# Side-chain changes in a minibinder for a Vampirovibrio protein

The target is an arsenate reductase family protein from Vampirovibrio.

Target sequence: MTLRFYGKKNCVTCQKAKAFLESQNVAFEELPIETQPPTAEILARLVDEANVKASLNSRSAIYKAKNLGQNLPDKSTALQLMLTDPNLIKRPVIMNDQGALYQGFDEASLKAFLRQS

Starting binder sequence: NLELRMAEARLRTLFSTGEAVQERLDEIEYEGVTEENKEENAILQIMMAELQRRIKETIKVINRLKAQ

Backbone model:
């Protein structure tokens, strides 16, 4: 099993997630999210219409510049913004070889995700 | 183990500092590099490279201490 790992070199959450995957002897292919982002189809499956905020990187410059914390976009708008500026995508995005998706990092939830893979 | 706890605390500080530096680098990237911010951008790039080096070294120390 080899996970697809969409991340950014200097992202702390990404560094924590990678360290955990390595500790579990899980192989992954790292893709730079800015130049090789998840496809529109993957993002559409990833973003929950009922909770778009959970997939947004609130620390990103675009999130702040567009005041998205006070002006949350709907899913369609969020996807368009993510495709225009991948830094808006909450990192990391992890996909297993069956197409199941995981986002962010929490040790317990990522461990559970790995068991399902 | 005091040595392991100190290394873990150091790693937490390095991560926190790295997040702050990366956040400013992301802002400059979004605005674009200008005459006003180009020196700051260069300094932050150097700082980030050093932080990443220290993070990698600290992780190696932690892993070695956990293996004892």
């Amino acid at each position: 099993m080899t996970l697809r790992f969409y991340g950014k070199k200097n992202c702390v959450t990404c560094q924590k997630a990678k360290a955990f995957l390595e500790s579990q002897n899980v192989a992954f292919e790292e893709l730079p999210i800015e130049t090789q982002p998840p496809t529109a189809e993957i993002l559409a499956r990833l973003v929950d219409e009922a909770n778009v905020k959970a997939s947004l990187n609130s620390r990103s410059a675009i999130y702040k510049a567009k005041n998205l914390g006070q002006n949350l976009p709907d899913k369609s708008t969020a996807l368009q913004l993510m495709l225009t500026d991948p830094n808006l995508i909450k990192r990391p995005v992890i996909m297993n070889d069956q197409g199941a998706l995981y986002q962010g990092f929490d040790e317990a939830s990522l461990k559970a995700f790995l068991r399902q893979s | 183990n005091l040595e392991l706890r100190m290394a873990e605390a150091r790693l937490r500080t390095l991560f926190s500092t790295g997040e702050a530096v990366q956040e400013r680098l992301d802002e400059i990237e979004y605005e674009g590099v200008t005459e006003e911010n180009k020196e700051e951008n260069a300094i932050l790039q150097i700082m980030m490279a050093e932080l990443q080096r220290r993070i990698k070294e600290t992780i190696k120390v932690i892993n070695r201490l956990k293996a004892q």

All structures and shifts in binding described here are computed predictions, untested by experiment.

## Trial 1: F15N

Phe15 lies in the binder's first helix. Its contacts are unknown, because the model cannot reliably place the starting design on the target. With F15N, predicted binding is stronger, and this design becomes the running best. Asn15 rests against target Lys16, in a spot that may be awkward for a bulky aromatic ring.

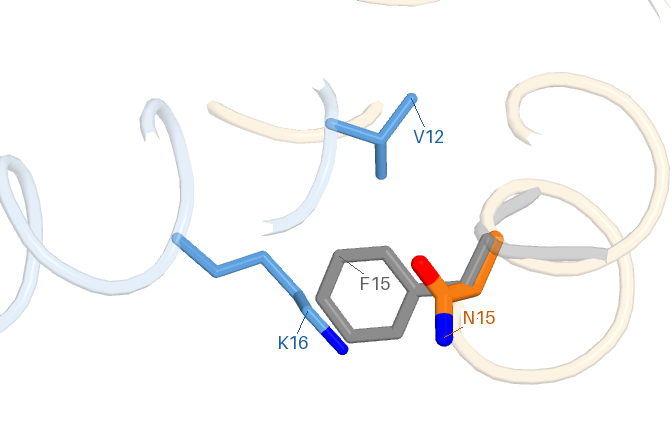
F15N near target Val12 and Lys16, with the old binder laid onto the new pose, the old side chain in gray, the new in orange and target residues in blue. Here and below, any dashes link polar atoms that lie close in one sampled model; the text counts only contacts that most of the models share.

## Trial 2: M48L

Met48, in the binder's second helix, leans on target Asn10. M48L makes the design far less likely to bind, by the model, and is dropped. No dependable pose emerges. Both residues are hydrophobic, so the fit may rely on methionine's flexible, unbranched chain.

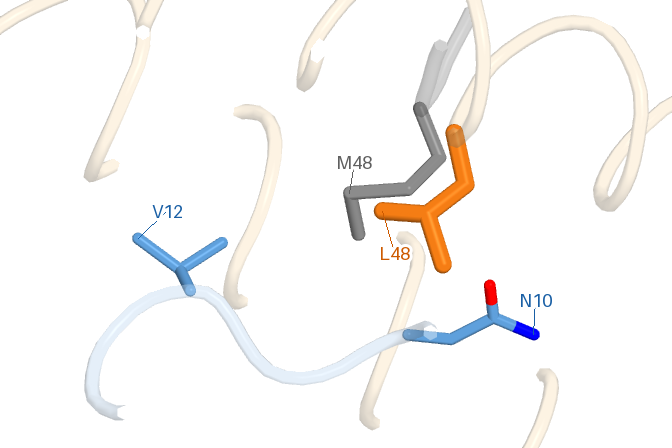
M48L beside target Asn10 and Val12.

## Trial 3: E23I

On the first helix, binder Glu23 lies against target Arg59 and forms salt bridges with it and Lys64. The predicted effect of E23I is negative, and the binder's placement becomes uncertain. Isoleucine cannot pair with either positive charge, which probably accounts for the loss.

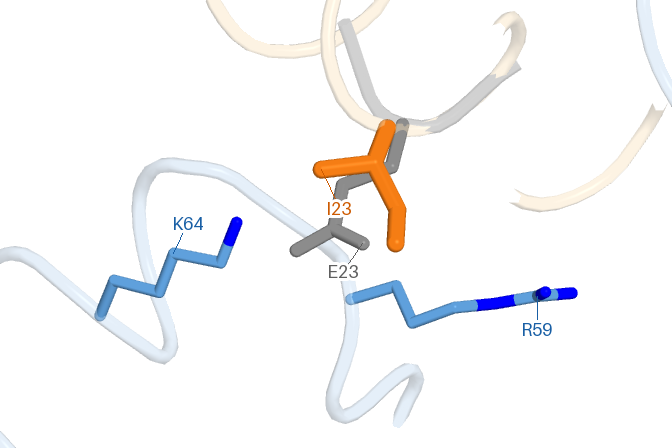
E23I with target Arg59 and Lys64.

## Trial 4: Q22L

Binder Gln22, also in the first helix, nestles against target Asn10 and Cys11 and hydrogen-bonds to the backbone of Val12. Predicted binding weakens with Q22L, and the model finds no convincing arrangement. Leucine's side chain cannot hydrogen-bond, so it may leave that backbone group without a partner.

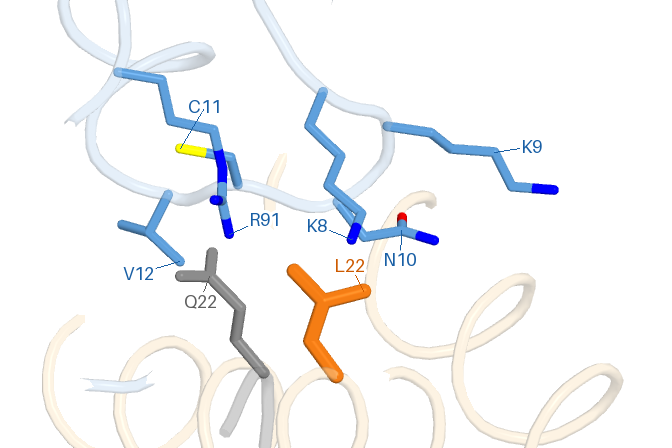
Q22L near target Asn10, Cys11, Val12 and Arg91.

## Trial 5: Q45Y

From the second helix, binder Gln45 makes a hydrogen bond to target Asn10. Q45Y leaves predicted binding about the same and is not kept. Tyr45 only grazes Asn10, suggesting that the original bond contributes little.

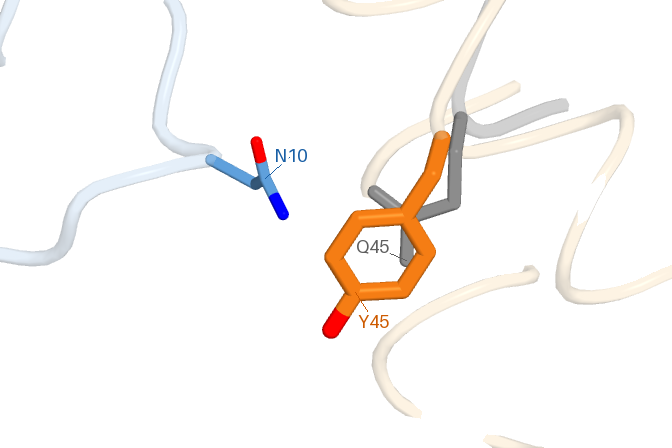
Q45Y next to target Asn10.

## Trial 6: Q52R

Further along that helix, binder Gln52 sits against target Gln15, with a backbone hydrogen bond between the two. The modelled interface deteriorates sharply with Q52R. There is no trustworthy pose to inspect, but a long, positive side chain may be hard to accommodate so close to the target's surface.

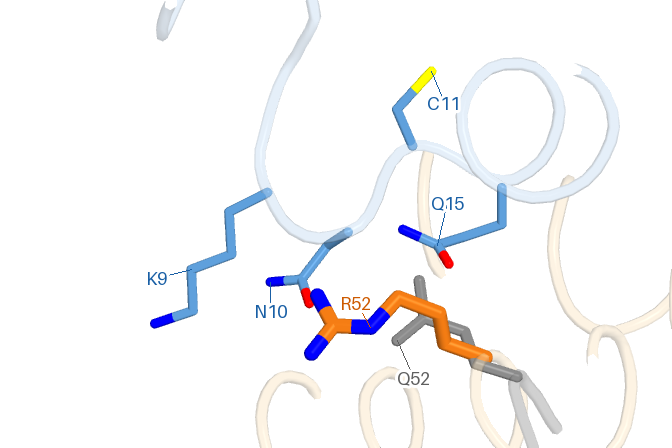
Q52R near target Lys9, Asn10, Cys11 and Gln15.

## Trial 7: E19R

In the first helix, binder Glu19 touches target Arg59 and forms a salt bridge with it. After E19R, predicted binding is much weaker, and the binder has no well-defined placement. The design at this stage may depend on that salt bridge, which a second arginine cannot supply.

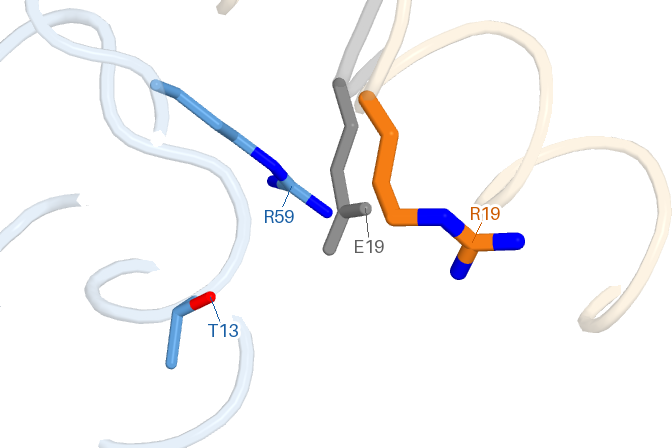
E19R with target Thr13 and Arg59.

## Trial 8: E27L

Binder Glu27, a helical turn beyond Glu23, forms another salt bridge to target Lys64. By the model, the E27L design is less likely to bind, and its pose is unresolved. Removing an acid from beside the lysine is a plausible cause.

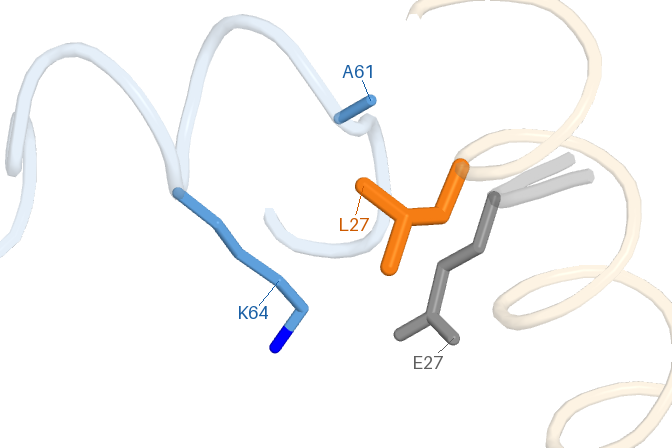
E27L beside target Ala61 and Lys64.

## Trial 9: E23Y

The running best still has Glu23 bridging target Arg59 and Lys64. E23Y has a negative predicted effect and yields no reliable pose. An aromatic ring can interact favorably with positive groups, but here it seems a poor substitute for a carboxylate.

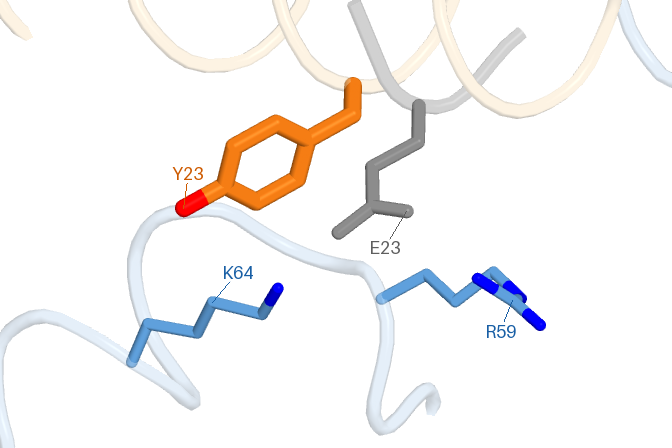
E23Y with target Arg59 and Lys64.

## Trial 10: E23M

E23M gives the same binder position, facing target Arg59 and Lys64, a flexible, uncharged chain. The modelled interface deteriorates, and the placement is again uncertain. Isoleucine, tyrosine and methionine differ widely in shape, so their shared lack of negative charge is the likeliest explanation.

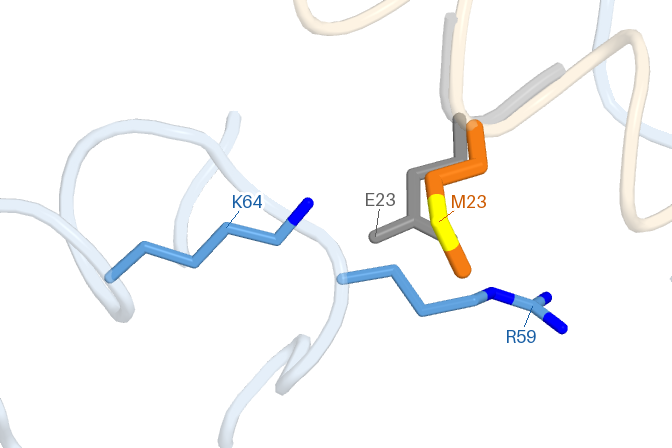
E23M with target Arg59 and Lys64.

## Trial 11: Q22E

Q22E swaps an amide for an acid where binder Gln22 meets target Asn10, Cys11 and the Val12 backbone. Predicted binding is much stronger, and the running best now carries F15N and Q22E.

Binder Glu22 keeps those contacts and adds a salt bridge to target Arg91. Binder Asp26 gives up its own bridge to Arg91 and instead hydrogen-bonds to target Asn87 and the backbone of Ala61. Binder Asn15 and Ile55 lose their packing against target Lys16 and Val12, respectively. The gain probably comes from adding charge to a shape that already fits, perhaps helped by freeing Asp26 for other partners.

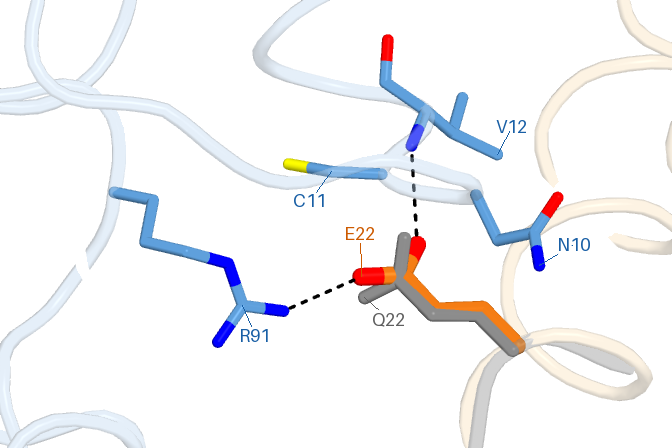
Q22E among target Asn10, Cys11, Val12 and Arg91.

## Trial 12: Y30K

Near the end of the first helix, binder Tyr30 covers target Ala61, Ile62 and Ala65. Y30K has a strongly negative predicted effect and is discarded.

Lys30 forms a salt bridge with target Asp85 but leaves the nonpolar patch. Binder Asp26 loses both new hydrogen bonds and returns to target Arg91, while binder Asn15 again lies against target Lys16. The new ion pair apparently cannot make up for the ring's packing and the bonds lost with it.

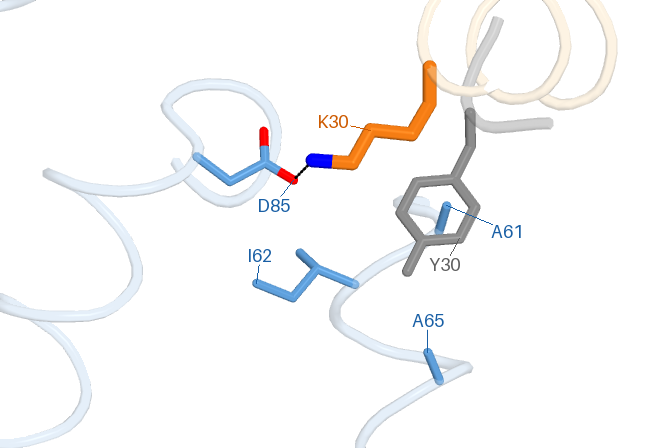
Y30K near target Ala61, Ile62, Ala65 and Asp85.

## Trial 13: Q45H

Binder Gln45 still hydrogen-bonds to target Asn10. With Q45H, the design is about as likely to bind, by the model, so glutamine stays. Like tyrosine, histidine makes only glancing contact with Asn10, further evidence that the bond is dispensable.

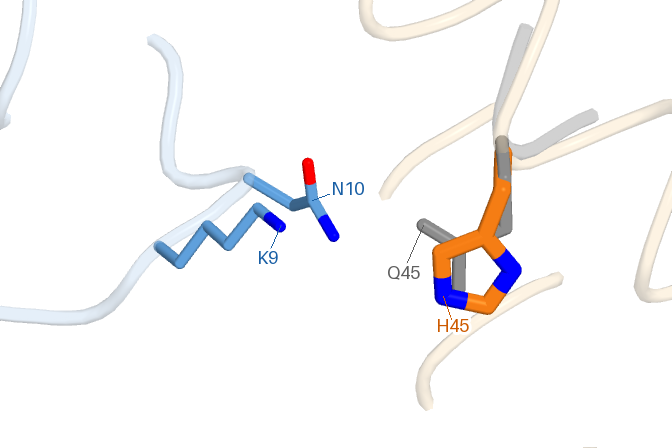
Q45H beside target Lys9 and Asn10.

## Trial 14: N15I

Binder Asn15 now makes a hydrogen bond to target Lys16. The predicted effect of N15I is roughly neutral, and it is not adopted. Ile15 rests on target Val12 and Lys16. Binder Glu19 gains contact with Val12, while binder Met48 loses it and binder Ile59 leaves Lys16. These exchanges may cancel out, and the position seems to accept a modestly sized residue, polar or not.

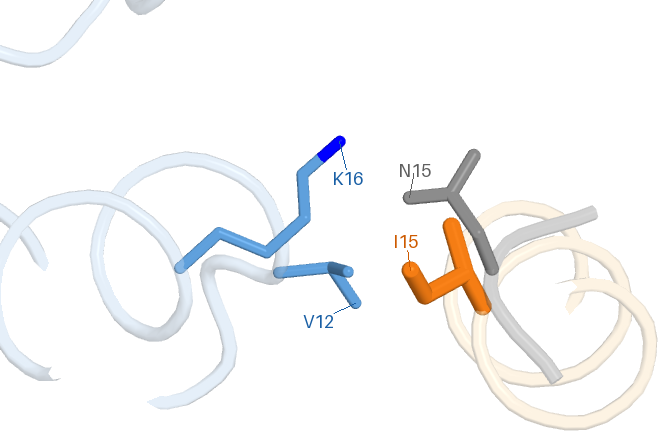
N15I with target Val12 and Lys16.

## Trial 15: Q52L

Binder Gln52 contacts target Gln15 through packing and a backbone hydrogen bond. The modelled interface improves with Q52L, which joins F15N and Q22E in the running best.

Leu52 retains both interactions and also reaches target Asn10 and Val12. Binder Glu19 and Ile55 settle against Val12 too, although Met48 loses that contact and Ile55 moves off target Gln15. Leucine probably helps by enclosing the nonpolar valine more snugly.

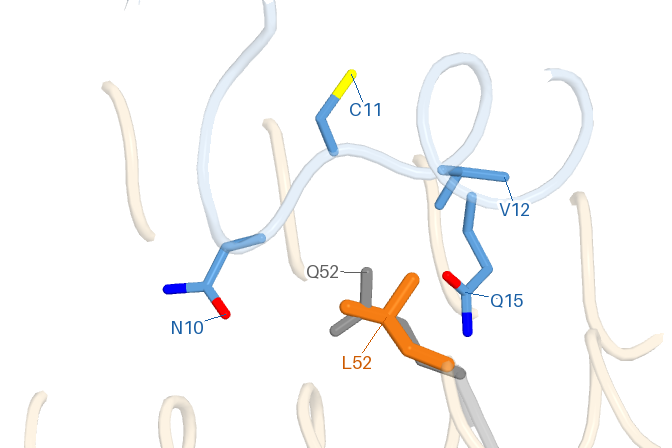
Q52L among target Asn10, Cys11, Val12 and Gln15.

## Trial 16: E19K

Binder Glu19 now lies against target Val12 and no longer has its salt bridge to Arg59. Predicted binding is essentially unchanged by E19K, so glutamate remains.

Lys19 touches target Val12 and Arg59 and hydrogen-bonds to Thr13, gains that may be offset by its positive charge sitting near Arg59. The contrast with E19R could reflect the different side chain, or the fact that there is now no salt bridge to lose.

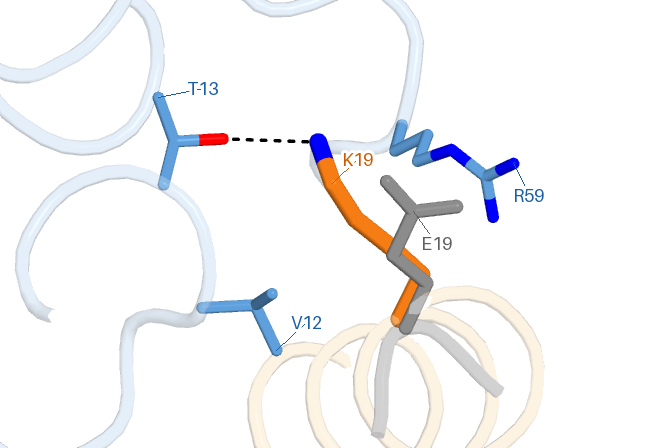
E19K near target Val12, Thr13 and Arg59.

## Trial 17: L52I

Binder Leu52 spans target Asn10, Val12 and Gln15. L52I moves the side chain's branch point closer to the backbone. Predicted binding is weaker, and leucine is retained.

Ile52 touches only Gln15 and lacks the backbone hydrogen bond. Binder Lys56 also trades its salt bridge with target Glu22 for a hydrogen bond to target Gln15. Since the two residues are equally large and similarly hydrophobic, shape seems to decide the result.

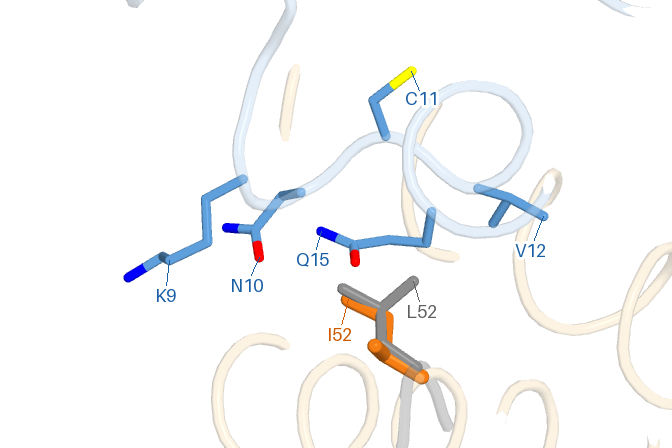
L52I near target Asn10, Val12 and Gln15.

## Trial 18: L25I

In the first helix, binder Leu25 leans against target Asn10. The modelled interface is neither better nor worse with L25I, and the running best stands. Ile25 makes the same contact, so branching appears to matter less here than at position 52.

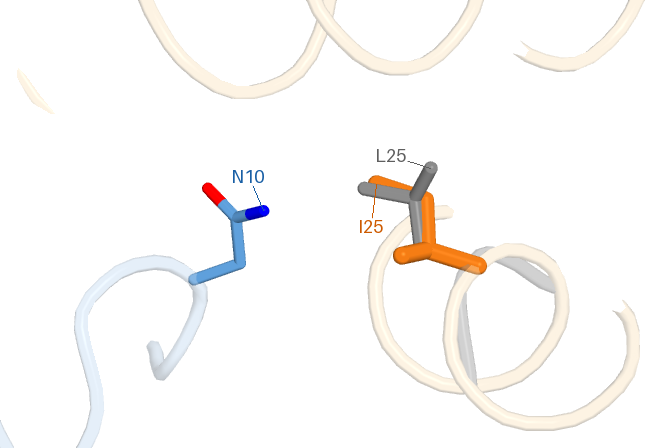
L25I next to target Asn10.

## Trial 19: E23D

Binder Glu23 forms salt bridges with target Arg59 and Lys64 and lies against the latter. E23D shortens the acid by one carbon. Predicted binding holds about steady, and the change is not carried forward.

Asp23 bridges only to Arg59, and binder Glu27 also loses its bridge to Lys64. Meanwhile, binder Glu19 gains packing and a backbone hydrogen bond with Arg59, which may compensate. Alongside the uncharged substitutions tried on an earlier design, this suggests that charge matters more than length at position 23.

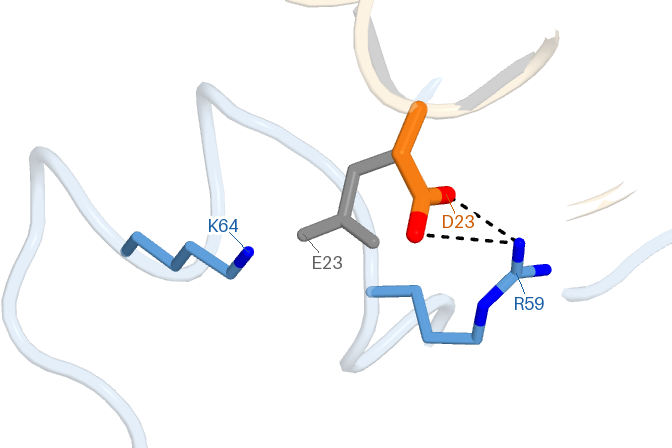
E23D with target Arg59 and Lys64.

## What the predictions favor

The overall best design carries F15N, Q22E and Q52L. By the model, it is far more likely to bind than the starting design, and its interface is predicted with confidence.

Final binder sequence: NLELRMAEARLRTLNSTGEAVEERLDEIEYEGVTEENKEENAILQIMMAELLRRIKETIKVINRLKAQ

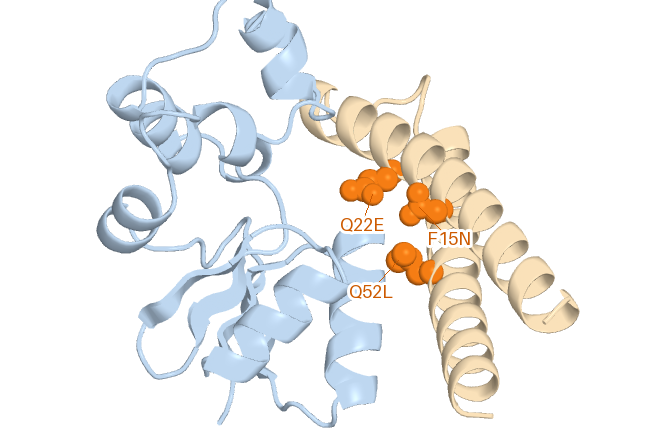
The final complex, with the target in pale blue, the binder in pale orange and side chains that differ from the start as orange spheres.

The predictions favor an acidic first helix facing the target's basic residues. Glutamate at binder position 22 brings the largest predicted gain, meeting both target Arg91 and the Val12 backbone. Position 23 wants either acid opposite target Arg59 and Lys64, and position 27 favors glutamate over leucine. Binder Asp26 and Glu29 also pair with target Lys8, though neither is varied in these trials.

Packing calls for particular shapes: tyrosine at binder position 30 over target Ala61, Ile62 and Ala65, methionine at 48 against target Asn10, and leucine at 52 across target Asn10, Val12 and Gln15. There is more freedom at binder position 15 (asparagine or isoleucine), 25 (leucine or isoleucine) and 45 (glutamine, tyrosine or histidine), and position 19 tolerates lysine in the later design.

The predictions argue against phenylalanine at binder position 15, leucine at 22 or 48, uncharged residues at 23, lysine at 30, and arginine or isoleucine at 52. They also disfavor arginine at 19, at least while the glutamate there is paired with target Arg59.